# Reading a Nanobody Interface, One Swap at a Time

Our target today is a DUF4286 domain-containing protein from Sporocytophaga, and the binder is a nanobody, a single antibody domain. Every structure and every binding outcome you will hear about was computed, not measured, and whether any of these designs really binds is unknown.

Target sequence: MIIYNLTLVSLPEIQTKVLSEIKSNYIPALQKNKHGLNHKVMKVLSGEGNESTFALQVSFESQDNYISFIDTYEYILIEEIQKKFPNQVMPFATLLEEL

Starting design: QVQLVESGGGLVQPGGSLRLSCAASGFTLRRYDMGWFRQDPGKEREFVAALRKYTDISAYADSVKGRFTISRDNAKNTLYLQMNNPKPEDTAVYYCARILSYHNPYDPKYVVYWGQGTQVTVSS

This is the structural model for those sequences.
């Protein structure tokens, strides 16, 4: 299992709006375009600086499915976030393998 | 078609410099984590350097820190490895690579695409 973990670091004053966009737009768009098997949003609870930080996790069955997502959709997702929240949200992607 | 073509290898003297180039086609290089690996005959490919997508953030193997610099030119869709003060231990075939993740760049099993390689020989 490959997990695309997108960390969204946002200004505290917009965190409710960011969460709303994740749930109402980003996750549904991933589902509609059939990217990933599972979609989760989590709040990062470490320290005060992390109160406005969310993690969007998208699971893939294989490395090939992840590569297809990167080639075809990830840049659209990143650009959509940056357009909606200019200079307000910093996206940071990490890739995980379930052992 | 994804393609990575290395050039600029050759013979270099210790303390000199050499710049390796990797021309990328079939994808926009800036959108992907990239790396350089190297291989001695009969050994596994080892990590040299990585460059994080969208940024100039880079990581290096301890053996090359302070001597080698990874960079890219987005207009030319080309990745570089500047090799300053090379040592005989740096003699290897050097490979450009598109990697799965900048945060685990070390393991060659997570390389998505390899270049063909370019030989670098540092005279002893």
């Amino acid at each position: 299992m490959i997990i695309y973990n997108l960390t969204l670091v946002s200004l505290p004053e917009i965190q409710t709006k960011v969460l709303s966009e994740i749930k109402s737009n980003y996750i549904p768009a991933l589902q509609k375009n059939k990217h990933g098997l599972n979609h989760k949003v989590m709040k990062v609870l470490s320290g005060e600086g992390n109160e406005s930080t969310f993690a969007l996790q998208v699971s893939f069955e294989s490395q090939d499915n992840y590569i297809s997502f990167i080639d075809t959709y990830e840049y659209i997702l990143i650009e959509e976030i940056q357009k909606k929240f200019p200079n307000q949200v910093m996206p940071f992607a990490t890739l995980l393998e379930e052992l | 078609q994804v393609q990575l073509v290395e050039s600029g290898g050759g013979l270099v003297q210790p303390g000199g410099s050499l710049r390796l180039s990797c021309a990328a086609s079939g994808f926009t290089l800036r959108r992907y984590d990239m790396g350089w690996f190297r291989q001695d005959p009969g050994k596994e490919r080892e990590f040299v350097a990585a460059l994080r997508k969208y940024t100039d953030i880079s990581a290096y193997a301890d053996s090359v820190k302070g001597r080698f610099t990874i960079s890219r030119d987005n207009a030319k869709n080309t990745l570089y490895l500047q090799m300053n003060n090379p040592k005989p231990e740096d003699t290897a075939v050097y490979y450009c690579a598109r990697i799965l993740s900048y945060h685990n760049p070390y393991d060659p099993k997570y390389v998505v695409y390899w270049g063909q390689g370019t030989q670098v020989t540092v005279s002893s």

Residues are numbered straight along each chain, so antibody numbering schemes won't match.

The starting design sat across one helix of the target and a neighbouring strand. From the first two binding loops, CDR1 and CDR2, Arg31 packed against the target's Tyr75, Tyr32 rested on Ile70 and hydrogen-bonded to Asp71, Arg52 lay against Phe92, and Lys53 paired its charge with Glu74. The long third loop, CDR3, supplied the rest: Arg98 formed a salt bridge with Asp71, Leu100 nestled among Gln63, Tyr66 and Leu95, His103 lay on Phe92 and Thr94, and Val112 met Ile67. So the target offered acids and greasy patches side by side. Each variant was compared with the best design so far, which I'll call the incumbent.

## Arg31→Met + His103→Trp

Given Arg31→Met + His103→Trp, the model expected diminished binding, and the starting design stayed the incumbent. In it, the binder's Arg31 lay against the target's Tyr75, while His103 covered Phe92 and Thr94. For the variant, neither new side chain could be placed reliably. Met31 gave up a positive charge and Trp103 added bulk, but with both swaps made together, we can't say which one did the harm.

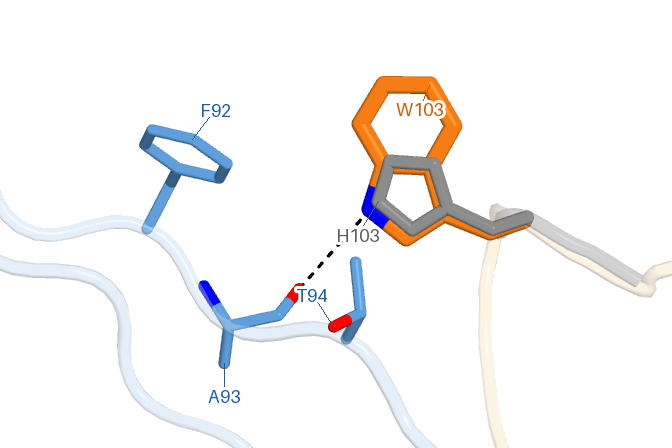
Close-up of His103→Trp beside the target's Phe92, Ala93 and Thr94, with the old side chain gray, the new one orange and the target's residues blue. In every panel, a dashed line is a polar contact in that particular model; the text counts only contacts that most of the models share.

## Arg31→Tyr

Under the Arg31→Tyr variant, interaction with the target was predicted to be disfavoured, so the incumbent held. This was position 31 on its own, in CDR1, where arginine packed on the target's Tyr75. Tyrosine could in principle stack there too, yet its placement was not dependable. A plausible reason is the lost positive charge, since this stretch of the target helix also carries Glu74 and Glu79.

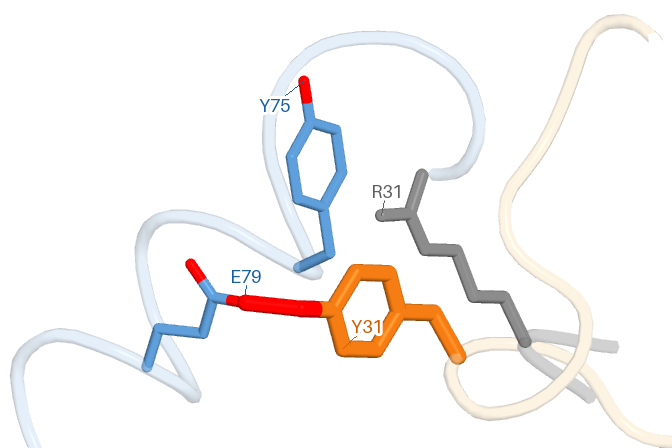
Close-up of Arg31→Tyr, with the target's Tyr75 and Glu79.

## Lys109→Arg

Binding to the target under Lys109→Arg was predicted to be preserved, at about the same level, and the incumbent was kept. Position 109 is in CDR3, but neither the lysine nor the arginine held a steady contact with the target. The swap also kept the positive charge, so little change is what we might expect.

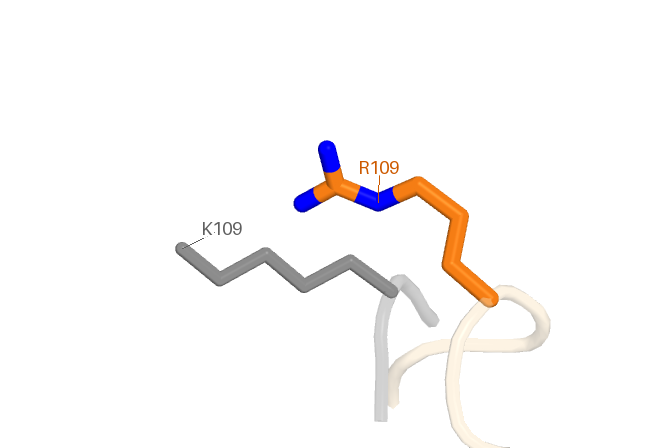
Close-up of Lys109→Arg, where no target residue is close enough to be drawn.

## Tyr54→Asn

With Tyr54→Asn made, the binder was predicted to bind the target worse, and the variant was dropped. Tyr54 sits in CDR2, and in the incumbent it only grazed the target's Tyr75. The pose of Asn54 was too uncertain to read. Asparagine is smaller and has no aromatic ring, which may have cost something, but so light a contact doesn't really explain the result.

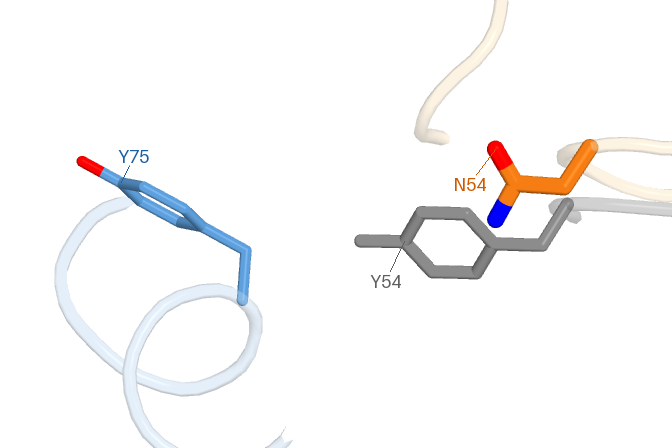
Close-up of Tyr54→Asn, with the target's Tyr75.

## Arg31→Glu

Given Arg31→Glu, the model expected diminished binding, and the incumbent stayed. Here the side chain that had packed on the target's Tyr75 was exchanged for one of opposite charge, and again no trustworthy placement emerged. The likely problem is a negative charge facing a helix that already bears Glu74 and Glu79. That fits the tyrosine result as well: both swaps removed the positive charge.

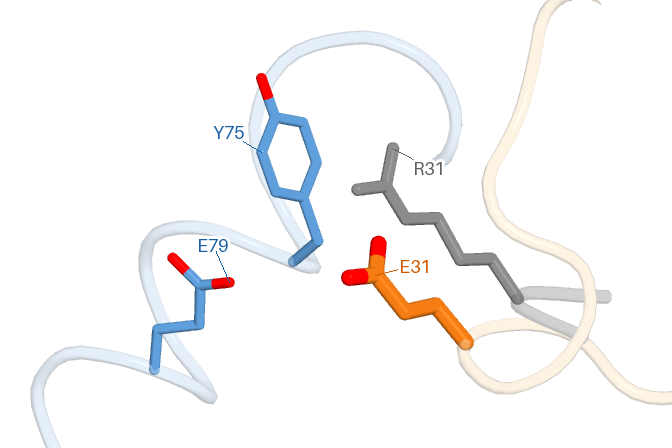
Close-up of Arg31→Glu, with the target's Tyr75 and Glu79.

## Leu100→Gly

Under the Leu100→Gly variant, interaction with the target was predicted to be disfavoured, and the swap was not carried forward. Leu100, in CDR3, had filled a pocket lined by the target's Gln63, Tyr66 and Leu95. Glycine has no side chain to put there, and the variant's pose could not be relied on. The loss of greasy bulk is the simplest inference.

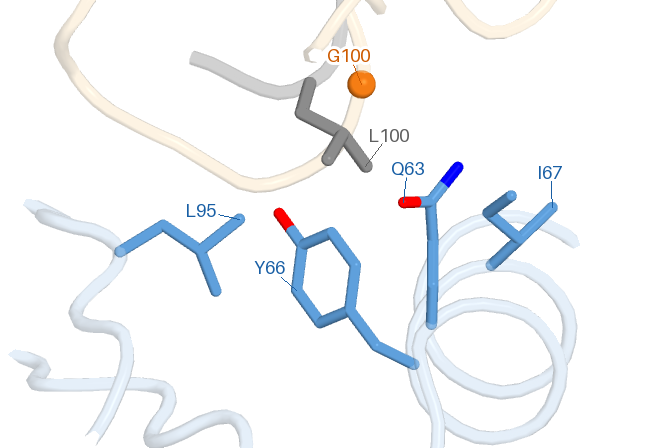
Close-up of Leu100→Gly, with the variant laid onto the earlier design's pose, near the target's Gln63, Tyr66, Ile67 and Leu95.

## Lys53→Arg

Binding to the target under Lys53→Arg was predicted to be improved, by a plain margin, and this variant became the new incumbent. Lys53, in CDR2, had made a salt bridge with the target's Glu74, and Arg53 made the same one. Elsewhere, His103 let go of Thr94. Arginine spreads its charge over a broader group, which may suit Glu74 better, though the contacts alone don't show why it came out ahead.

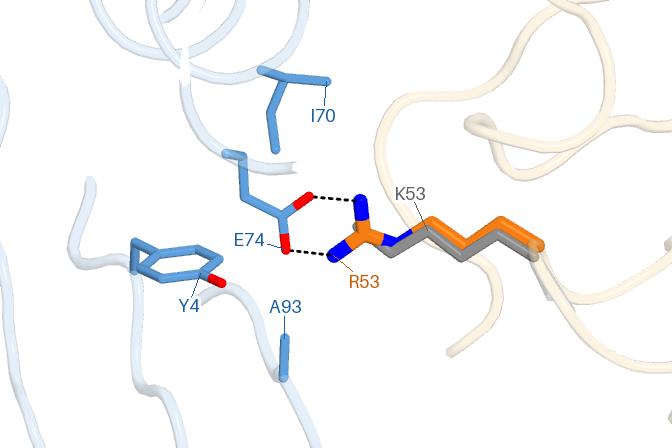
Close-up of Lys53→Arg, with the target's Tyr4, Ile70, Glu74 and Ala93.

## Val112→Trp

With Val112→Trp made, the binder was predicted to bind the target far worse, and the incumbent stood. Val112 lies near the end of CDR3, where it packed on the target's Ile67. Tryptophan is also water-shy, so greasiness was not what changed; size was. The much larger side chain probably did not fit, and no convincing pose was found for it.

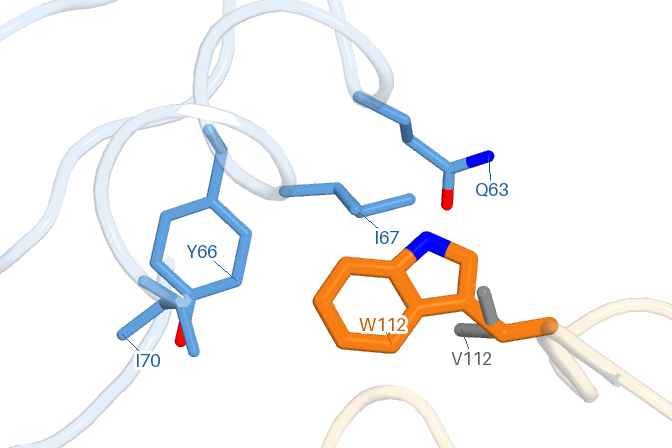
Close-up of Val112→Trp, with the variant laid onto the earlier design's pose, near the target's Gln63, Tyr66, Ile67 and Ile70.

## Arg53→Ile

Given Arg53→Ile, the model expected greatly diminished binding, so Arg53 stayed. We were back at the CDR2 position that paired with the target's Glu74. Isoleucine carries no charge and cannot form that salt bridge, and the variant had no dependable pose. Lysine and arginine had both made the bridge, so positive charge looks like the feature that matters.

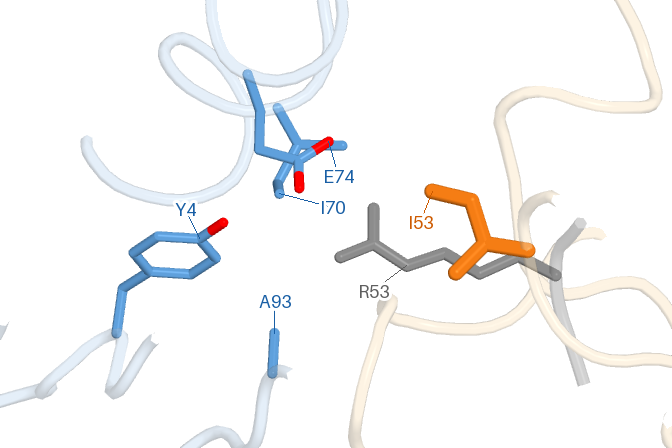
Close-up of Arg53→Ile, with the target's Tyr4, Ile70, Glu74 and Ala93.

## Val112→Ser

Under the Val112→Ser variant, interaction with the target was predicted to be disfavoured, plainly though less drastically than with tryptophan, and valine was kept. Serine is smaller than valine and polar, so it had little to offer the target's Ile67, and its position remained unclear. Taken with the tryptophan result, this suggests a spot that wants a greasy side chain of modest size.

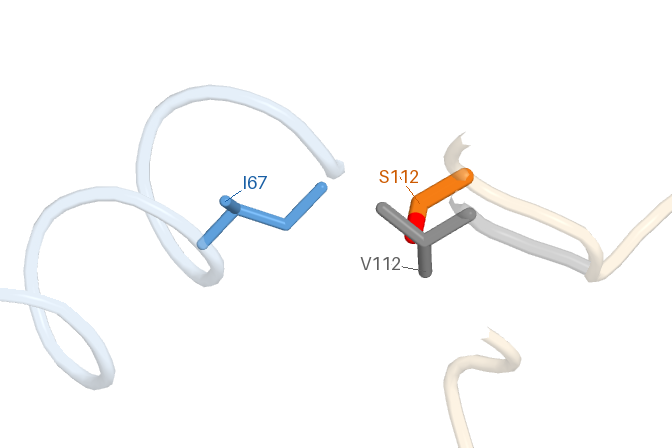
Close-up of Val112→Ser, with the target's Ile67.

## Ser101→Asn + Asn104→Leu

Binding to the target under Ser101→Asn + Asn104→Leu was predicted to be greatly improved, and the pair was carried forward together. Both positions are in CDR3. Ser101 had merely brushed the target's Leu95, and Asn104 had touched nothing steadily. Afterwards the side chain of Asn101 hydrogen-bonded to the backbone of Ala93 and packed on Leu95, and Leu104 packed on Leu95 too. Across in CDR2, the binder's Tyr54 now settled on the target's Tyr75, Ile78 and Glu79, while Tyr110 lost a hydrogen bond to Glu97. An amide that can hydrogen-bond and a new greasy side chain both make chemical sense here, but the two swaps were never separated, so neither earns the credit alone.

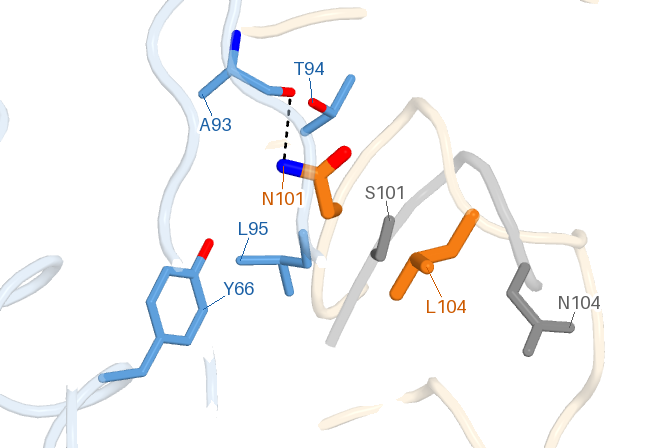
Close-up of Ser101→Asn and Asn104→Leu, with the target's Tyr66, Ala93, Thr94 and Leu95.

## Tyr54→Met

With Tyr54→Met made, the binder was predicted to bind the target far worse, and the incumbent was retained. By now Tyr54 was well engaged, packing on the target's Tyr75, Ile78 and Glu79 and hydrogen-bonding to Glu79. Met54 held no steady contact at all. Two other links went as well: the salt bridge from Arg31 to Glu79, and the hydrogen bond from Leu100's backbone to Tyr66. Methionine is greasy but has neither an aromatic ring nor a hydroxyl, which probably left it a poor stand-in.

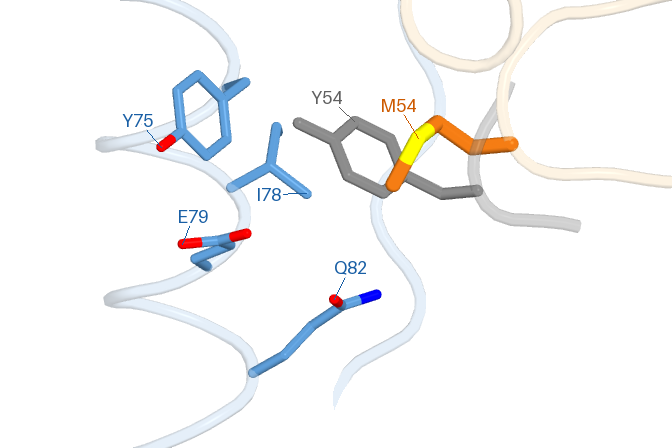
Close-up of Tyr54→Met, with the target's Tyr75, Ile78, Glu79 and Gln82.

## Tyr32→Val

Given Tyr32→Val, the model expected improved binding, by a plain margin, and the variant became the incumbent. On its face this is puzzling. Tyr32, in CDR1, had packed on the target's Ile70 and Asp71 and hydrogen-bonded to Asp71, whereas Val32 only skimmed them. Arg31 also lost its salt bridge with Glu79, and Leu104 its packing on Leu95. In return, Tyr54 gained hydrogen bonds to Glu74 and to the backbone of Tyr75, and Asn101 gained one to Tyr66. Perhaps the smaller side chain let its neighbours settle better, but the contacts don't prove it.

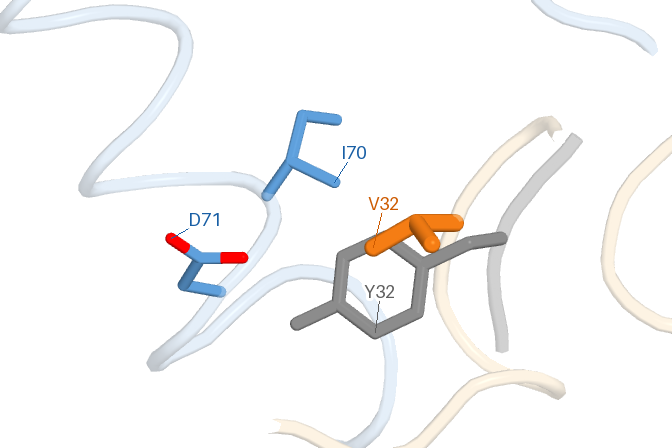
Close-up of Tyr32→Val, with the target's Ile70 and Asp71.

## Arg98→Ile

Under the Arg98→Ile variant, interaction with the target was predicted to be strongly disfavoured, and arginine stayed. Arg98, at the start of CDR3, had held a salt bridge with the target's Asp71. Isoleucine has no charge to answer that acid, and its pose was not credible. The missing charge pair is the natural inference.

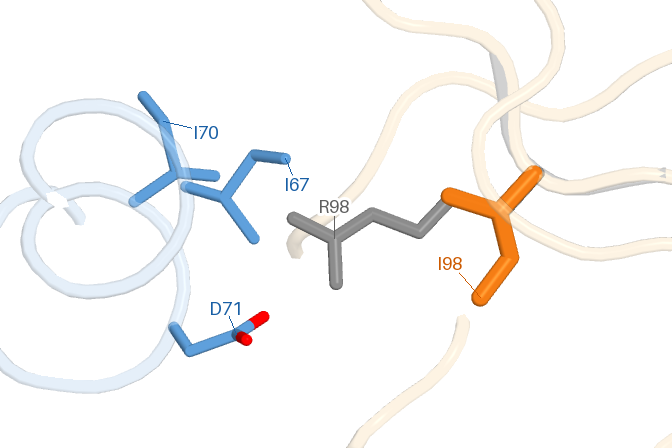
Close-up of Arg98→Ile, with the variant laid onto the earlier design's pose, near the target's Ile67, Ile70 and Asp71.

## Leu100→Asn

Binding to the target under Leu100→Asn was predicted to be severely impaired, and leucine was kept. Leu100 had packed on the target's Gln63, Tyr66, Ile67 and Leu95, with its backbone hydrogen-bonded to Tyr66. Asn100 kept the backbone bond and the contact with Leu95 but lost the other three packing partners, and nearby Asn101 lost its hydrogen bond to Tyr66. A polar side chain was probably ill suited to this greasy pocket, just as glycine had been too small for it.

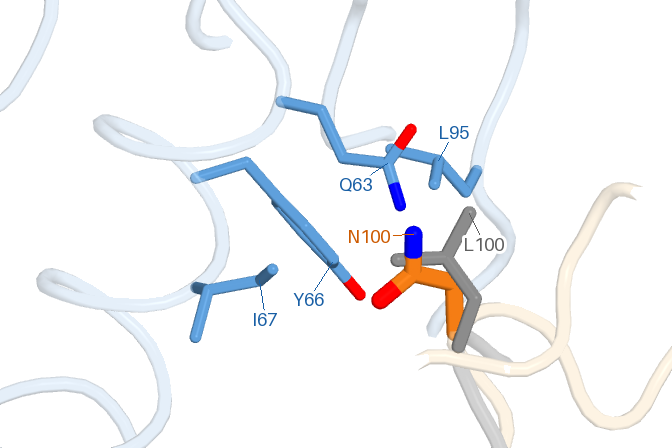
Close-up of Leu100→Asn, with the target's Gln63, Tyr66, Ile67 and Leu95.

## Tyr54→Asp

With Tyr54→Asp made, the binder was predicted to bind the target far worse, and tyrosine stayed. Tyr54 had packed on the target's Tyr75 and hydrogen-bonded to its backbone and to Glu74. Asp54 kept no steady contact. Leu100's backbone bond to Tyr66 and both of Asn101's hydrogen bonds, to Tyr66 and to the backbone of Ala93, vanished too. Aspartate lacks the ring, and its negative charge would likely be repelled by Glu74.

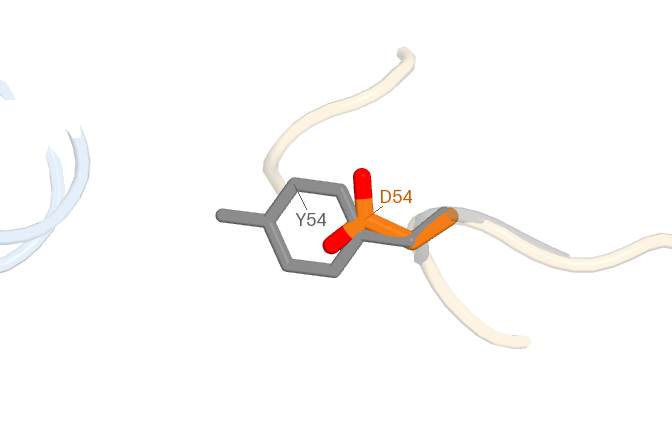
Close-up of Tyr54→Asp, with the old binder laid onto the new pose and no target residue close enough to be drawn.

## The best design

The overall best was the Tyr32→Val variant, which also carried Lys53→Arg and Ser101→Asn + Asn104→Leu. It was predicted to bind far better than the starting design, through a confidently modelled interface.

Final design: QVQLVESGGGLVQPGGSLRLSCAASGFTLRRVDMGWFRQDPGKEREFVAALRRYTDISAYADSVKGRFTISRDNAKNTLYLQMNNPKPEDTAVYYCARILNYHLPYDPKYVVYWGQGTQVTVSS

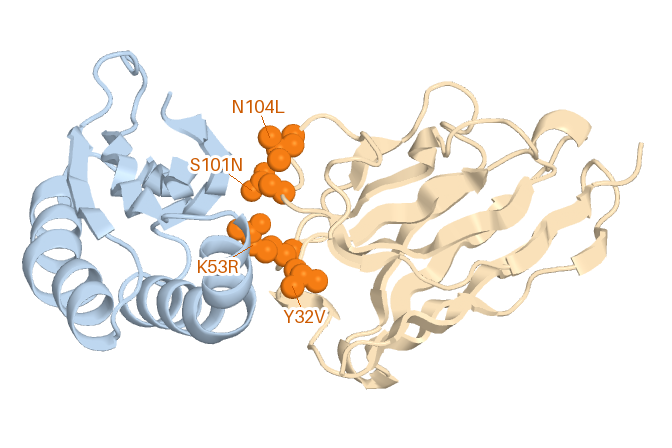
The whole final complex, with the target pale blue, the binder pale orange and the side chains that differ from the start shown as orange spheres.

## What this target wants from a binder

First, the predictions favor positive charge opposite the target's acidic helix. Arg98 answers Asp71 and Arg53 answers Glu74; lysine served at 53, but arginine ranked higher, and isoleucine did badly at either position. Arg31 belongs here too, resting on Tyr75: tyrosine and glutamate both fell short, and methionine was tried only alongside another swap.

Second, they favor tyrosine at 54, where it can pack on Tyr75 and hydrogen-bond. Asparagine, methionine and aspartate all lost ground.

Third, they favor greasy side chains of the right size in CDR3: leucine at 100, among Gln63, Tyr66, Ile67 and Leu95, and valine at 112, against Ile67. Avoid glycine or asparagine at 100, and serine or bulky tryptophan at 112.

Asn101 and Leu104 are favored as a pair. In the final model Asn101 keeps clear contacts with Tyr66, Ala93 and Leu95, while Leu104 has none listed, so its own share is uncertain. Valine is preferred to tyrosine at 32, for reasons the contacts leave open. His103 still covers Phe92 and Thr94, but it was never tested alone. Position 109, away from the target, tolerated either lysine or arginine.